Q: One arginine, set in a proline-rich loop, sits at the centre of this binding site. The target is AmmeMemoRadiSam system protein A from Oceanospirillales, and the binder is an 88-residue minibinder.
Target sequence: MAPISSTESPLTPALQQQLLQLARRAISQGCQQETLRPPPTDALEPPLRVPTAGFVTLTQQGQLRGCMGSLEARRPLAEEIVEDACSAAFRDPRFPPLTGEELPRTRIEISLLSPLEAVAAECREALLAQLRPGVDGLLIESGGNQATFLPQVWEQLPEGDRFLDHLLRKAGLNPARWPEPMNAYRYQVHHFSEPAPG
Starting binder sequence: MSLWELDFEFWREYQKRYPYSFIVEVSYEEVKRYMKELMKEFKRFLKERGREDLIERYAEFVEERLEFLKKFGKFIMEFPASSGLERL

This is the structural model for those sequences.
């Protein structure tokens, strides 16, 4: 099985830069209490029109300043990023609304989820065999109970059995009894950031 | 100091206790529970600084943002984490 590089992105560097600039403009205009309207869908390059799940993370000097996004690929990528950027900057309940004075010190990171790929889930061992620690996010679903862990969670739960046990509990499922039916999906997250300030 | 300056300083000190973070999908109810616990700590922080006068305004701010989030169901958010993720 060929390894998947965590630094690879489905977007060209030019398109990545366009999304980062769009996120920054959205936040800048939100600091002025204006709403940025994203470009019309037919004016976007094709990859930016694809419904894509993602999230935006804001940091200052390496510390979290806001983070918001969605697992659902429900709207064109450009629209998703505008919404996520504004939510991270102004709607994260943990932080005050971002100010214009903060903006030069704020770094924007965009993270995009790959499409969900169904994987074998007939038993615990079959599912564990499908997972690549540090690489795969995992979404599980059984009978209306659903949860996901993004790939970063492996840093805290590097062993597959523990990763899966915690995810089952998060979904409201019993780790001691394999659910039937069980549906499982893996995905990756690709991220790109603005250059570090100054 | 304004409420926002105090909130920023509180959060900076709070994050020092959690030297790393993780990104997860959360529901509105999970965020609400998390914010209720965080709010207890922030109220203590305000009291230590003689700013109990800001507690109600802070609570209103948090409720307003939770109402906004309620419309969207589930979210991806980054959380500072203790070294003990097994407690989740």
Which arginine is it, and what does the binder do there?

A: It is the target's R94, between P93 and F95. In the starting model, the binder's W11 (helix 1), Y34 and M35 (helix 2) all pack against it, and E78 (strand 2) makes a backbone hydrogen bond to it. Nearby, I76 on strand 2 covers the target's F55, G69, S70 and L71. All of this is computed: a structure prediction model supplies the poses, and its confidence in the interface stands in for the effect of each edit. Nothing here is measured.

Q: Does F75N/L85Y make this a weaker binder of the target? F75 is on strand 2 and L85 is in the C-terminal loop.

A: Yes, much weaker, by prediction. In the baseline, F75 packs on the target's M68 and L85 on its L157. The model can't place the variant reliably, so there are no new contacts to read. Polar asparagine is probably a poor partner for M68, but the two edits can't be separated. The baseline stays as it is.

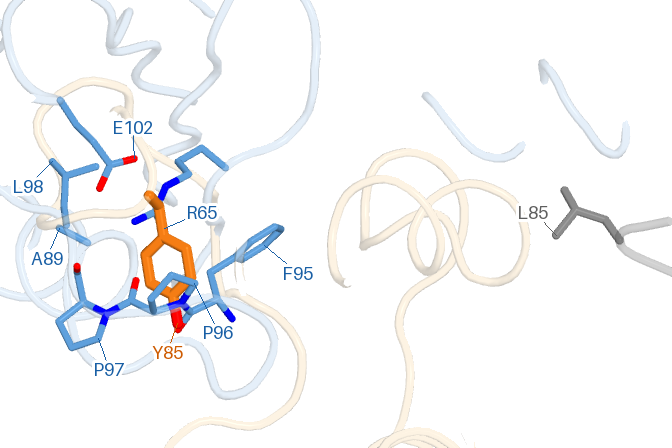
L85Y near the target's F95, P96 and P97, with the old side chain in gray, the new one in orange and target residues in blue. Only one of the repeated predictions is pictured each time, with dashes for its possible hydrogen bonds; only those that persist from model to model count as bonds in the text.

Q: I'm deciding whether to order the V24H/F61A variant. V24 is on strand 1, F61 on helix 3. Does it bind better or worse than the baseline?

A: Neither; predicted binding is about the same. Position 24 has no steady target contact before or after. F61 packs on the target's P97, and the small alanine loses that. The binder's L66 and M77 both pick up packing on P93, which may make up for it. The baseline is unchanged.

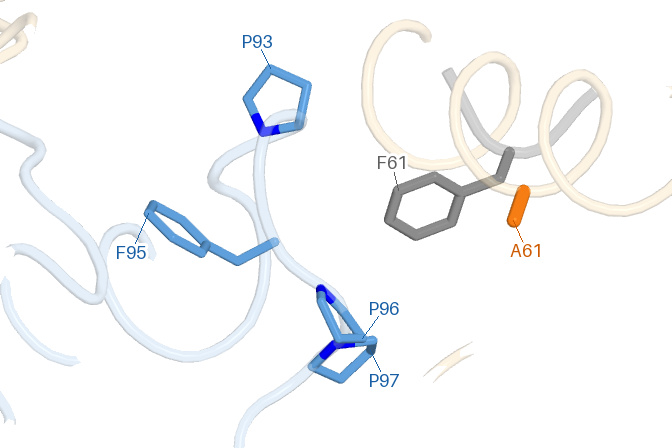
F61A beside the target's P93, F95, P96 and P97.

Q: Imagine a version that differs from the baseline only by M35L/E78P, on helix 2 and strand 2. How does its affinity compare?

A: Lower, by prediction. M35 packs on the target's P93 and R94, while L35 keeps only P93. P78 keeps E78's packing on L64 and C67 and its backbone hydrogen bond to R94, and adds packing on R94. W11, M77 and L85 gain contacts too, so the contacts don't really explain the drop. The baseline stays.

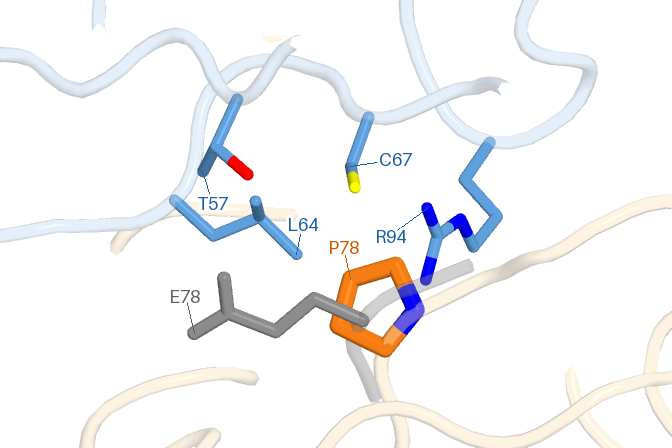
E78P beside the target's T57, L64, C67 and R94.

Q: Quick one: does M35Q/M77Y make the binder bind better? That's helix 2 again, plus strand 2.

A: No, it is predicted to bind far worse. M35 packs on P93 and R94, and M77 on the target's M68. With both changed, the model finds no pose it trusts. Glutamine may be too polar for M35's place, but nothing isolates it from M77Y. The baseline stays.

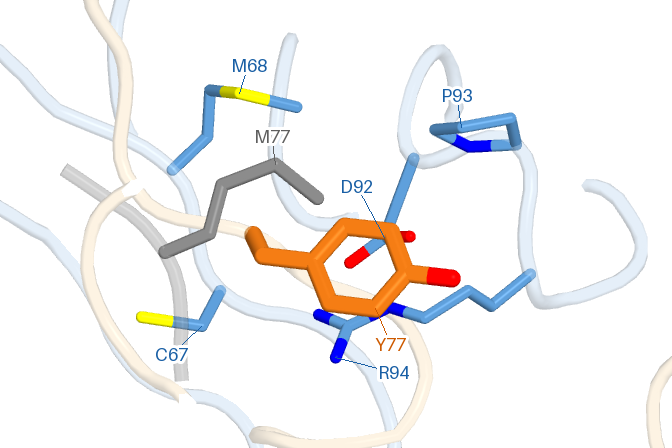
M77Y near the target's M68, P93 and R94, drawn on the baseline's pose.

Q: Does I23P, on strand 1, compromise binding relative to the baseline?

A: No, it's a large predicted improvement, and as a single edit it owns the result. I23 packs on the target's F55, L150 and Q152 and makes a backbone hydrogen bond to Q152. P23 loses that bond but keeps all the packing, plausibly because proline is also nonpolar. Elsewhere, W11 gains a hydrogen bond to R94's backbone and E78 gains one to T57. Those gains may help, though they don't fully account for the size of the effect. I23P joins the baseline.

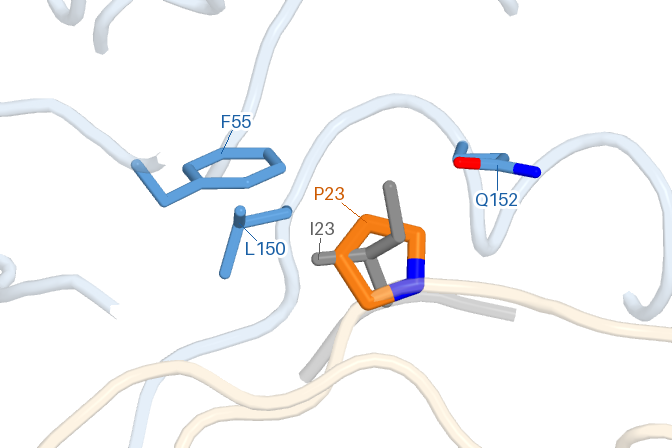
I23P beside the target's F55, L150 and Q152.

Q: Is the V24L/F79S variant worse at binding than the baseline? Those sit on strands 1 and 2.

A: Yes, far worse, by prediction. Yet V24 only grazes the target's K170, and F79 only grazes R94. The variant has no trustworthy pose, and such slight contacts don't explain so large a loss. Either edit could be responsible. The baseline stays.

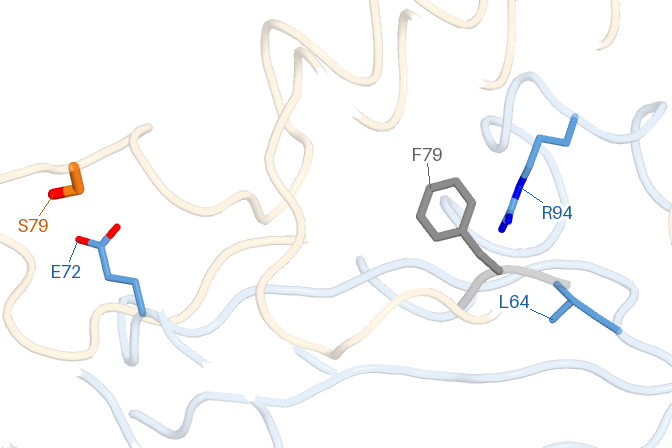
F79S near the target's L64, E72 and R94, drawn on the baseline's pose.

Q: Does F22Y, on strand 1, make this a weaker binder?

A: No, predicted binding is essentially unchanged. F22 packs on the target's Q152 and V153, and Y22 has no steady contact at all. That suggests the packing here contributes little. The baseline is kept.

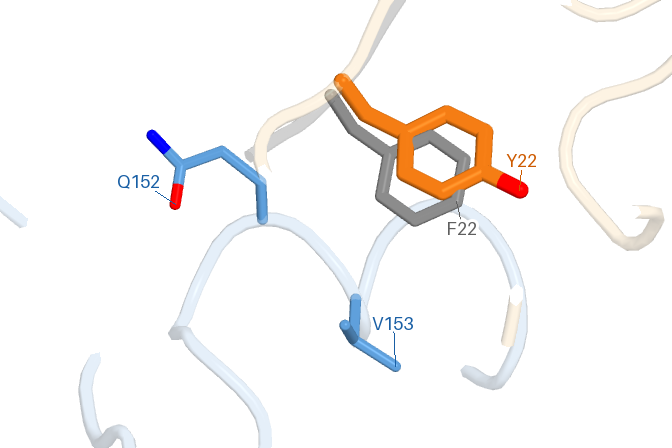
F22Y beside the target's Q152 and V153.

Q: I'm deciding whether to order F75Y/E78D, both on strand 2. Better or worse than the baseline?

A: Worse, by prediction. Position 75 brushes M68 and G69 with either aromatic ring. D78 keeps the packing on L64 and C67 and the backbone bond to R94, but loses E78's hydrogen bond to T57, perhaps because aspartate is shorter. E25 gains a hydrogen bond to T148's backbone, without rescuing the variant. The edits came together, so the blame is unproven, and the baseline stays.

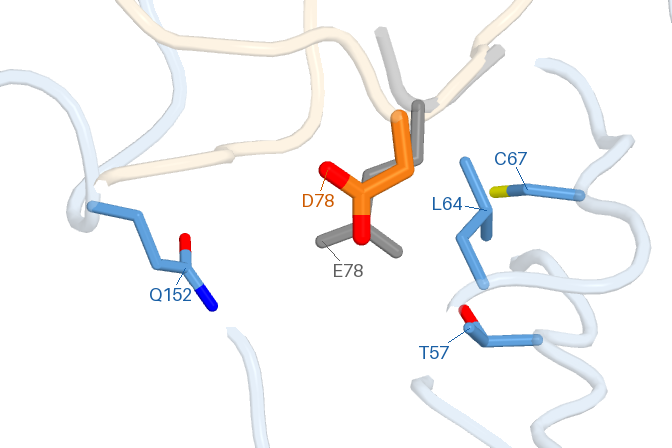
E78D beside the target's T57, L64, C67 and Q152.

Q: Imagine the baseline with only E25S/E78N added, on strands 1 and 2. How does its affinity compare?

A: Lower, by prediction. E25 packs on the target's L71 and T148 and makes a backbone hydrogen bond to K170; the smaller serine keeps only the bond. N78 loses the hydrogen bond to T57 and keeps the rest. Either loss could matter, and the pair doesn't say which. The baseline stays.

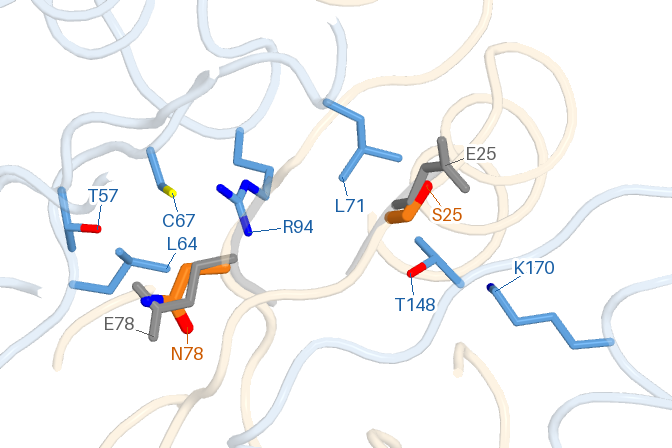
E25S and E78N among the target's T57, L64, C67, L71, R94, T148 and K170.

Q: Quick one: does F61Q/E78K, on helix 3 and strand 2, make the binder bind better?

A: Yes, predicted binding goes up. Q61 gives up F61's packing on F95, P96 and P97. K78 keeps E78's contacts, adds packing on T57, and forms a salt bridge with the target's E109. Swapping a negative charge for a positive one near that glutamate may help, though F61Q came along with it. R65 also shifts its hydrogen bond from F90's backbone to P93's. The baseline now carries I23P, F61Q and E78K.

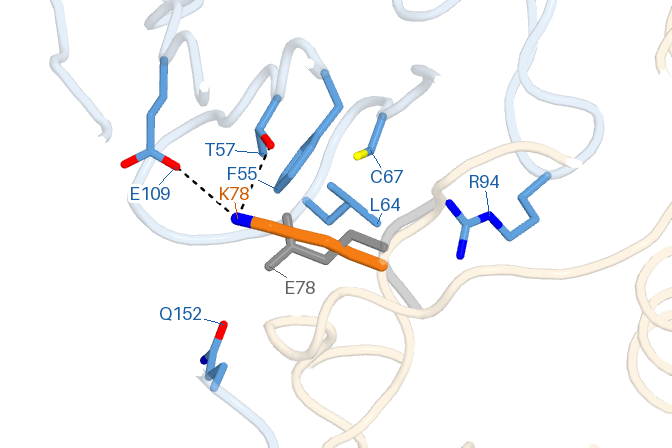
E78K among the target's T57, L64, C67, R94 and E109.

Q: Does V24L on its own compromise binding relative to the baseline?

A: Yes, severely, by prediction. Again V24 only grazes K170, and again the model has no reliable pose for L24. So leucine here is enough to do the damage by itself, while F79S remains untested alone. The contacts don't say why. The baseline stays.

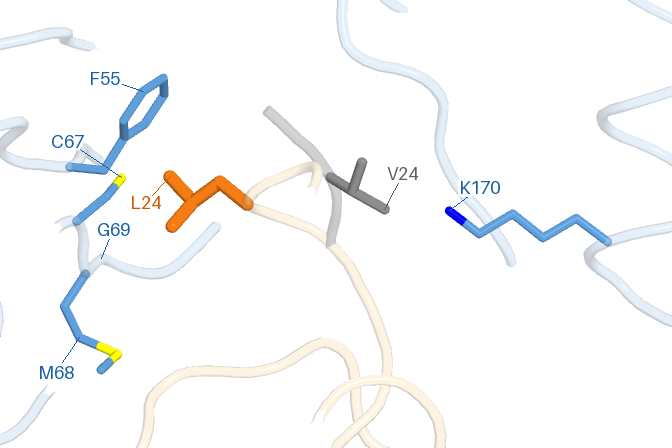
V24L near the target's F55, M68, G69 and K170, drawn on the baseline's pose.

Q: Is the D7T/F68K variant, on helices 1 and 3, worse at binding than the baseline?

A: No, the two are predicted to be comparable. D7 packs on P96, while T7 only grazes P96 and R94. F68 packs on the target's R91, and K68 has no steady contact, perhaps because the two like charges repel. I76 gains packing on L113 as M77 loses R94. The baseline is unchanged.

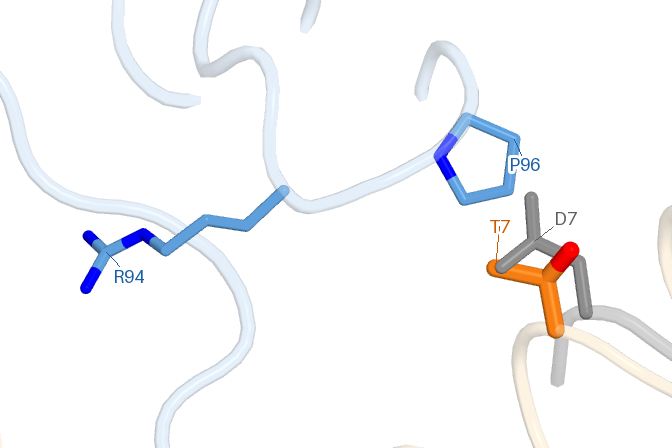
D7T beside the target's R94 and P96.

Q: Does R65N/F68Y, both on helix 3, make this a weaker binder?

A: No, a stronger one, by prediction. R65 packs on P93 and hydrogen-bonds to the backbones of P93 and F95. N65 drops those bonds but packs on both P93 and R91; removing a positive charge near R91 may help. Y68 keeps F68's packing on R91. Helix 1 also resettles: L3 reaches P96, W4 moves from P96 to R105, D7 touches F95, and Q15 loses Q63 and L64. Credit can't be split, and both edits join the baseline.

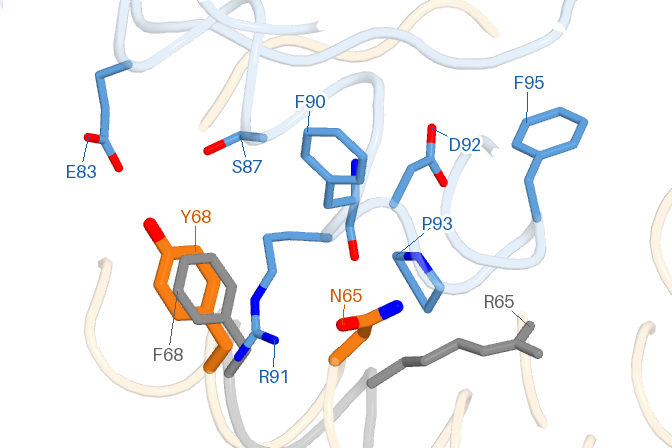
R65N and F68Y among the target's E83, S87, F90, R91, P93 and F95.

Q: I'm deciding whether to order F22Y on this newer baseline. Better or worse?

A: Neither; it's predicted to be about the same. Both F22 and Y22 pack on the target's Q152 and Q156, as expected when the aromatic ring is kept. D7 loses its contact with F95, at no evident cost. The baseline stays.

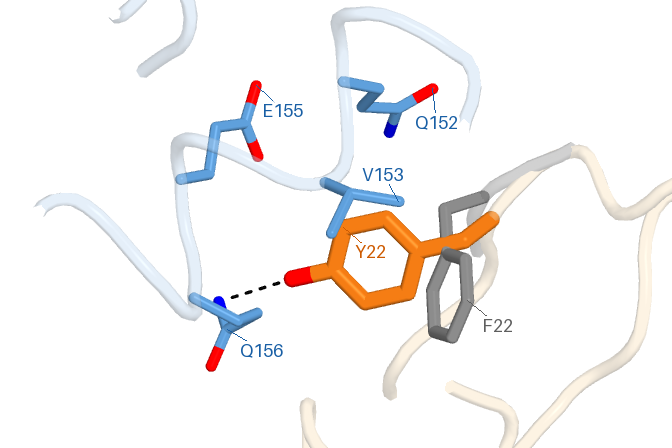
F22Y beside the target's Q152, V153, E155 and Q156.

Q: Imagine the baseline with only K32R/K78S added, on helix 2 and strand 2. How does its affinity compare?

A: Comparable, by prediction. Position 32 has no steady contact either way. S78 loses the packing on T57 and the salt bridge with E109, keeping C67 and the backbone bond to R94. So that salt bridge doesn't look essential, and it can't be assumed to explain the earlier gain. The baseline stands.

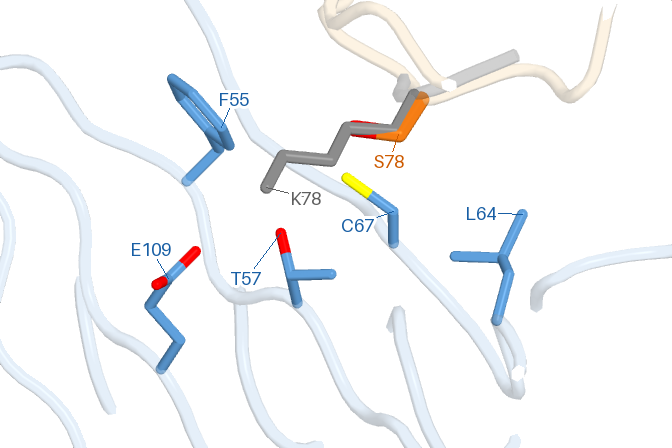
K78S beside the target's F55, T57, L64, C67 and E109.

Q: Which design is best overall, then?

A: The one carrying I23P, F61Q, R65N, F68Y and E78K, predicted to bind far better than the start.
Final binder sequence: MSLWELDFEFWREYQKRYPYSFPVEVSYEEVKRYMKELMKEFKRFLKERGREDLIERYAEQVEENLEYLKKFGKFIMKFPASSGLERL

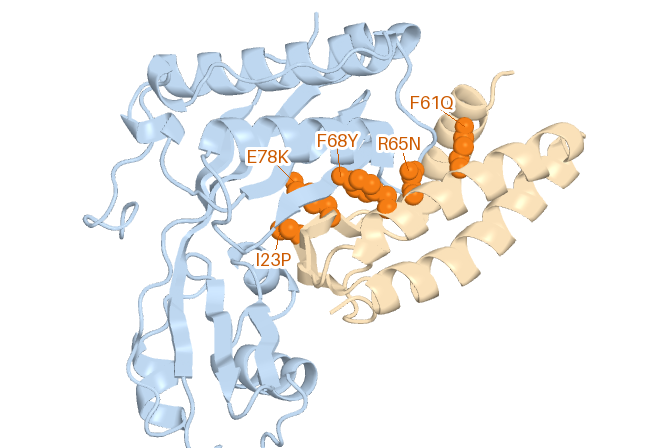
The whole final complex, with the target in pale blue, the binder in pale orange and the changed side chains as orange spheres.

Q: What does this target want from a binder?

A: The predictions favor a nonpolar strand 2 lying along the target's F55, M68 and G69 to L71, with I76 at its centre, though I76 itself is never varied. At 23, a proline that packs on F55 and L150 is the clearest gain. At 24, leucine is the clearest thing to avoid, while valine is safe and histidine was tolerated alongside F61A.

Around P93 and R94, keep W11, Y34 and M35: W11 and Y34 are untested, and both variants that change M35 do worse, always with a partner edit. Keep an aromatic at 75, since asparagine appears only in a failed pair. At 78, lysine is favored and serine does as well in its place, whereas proline, aspartate and asparagine appear only in weaker pairs.

Helix 3 is more forgiving. Position 61 doesn't need its aromatic ring, and asparagine at 65 with tyrosine at 68 suits the surface by R91 and P93. At 22, phenylalanine and tyrosine are interchangeable.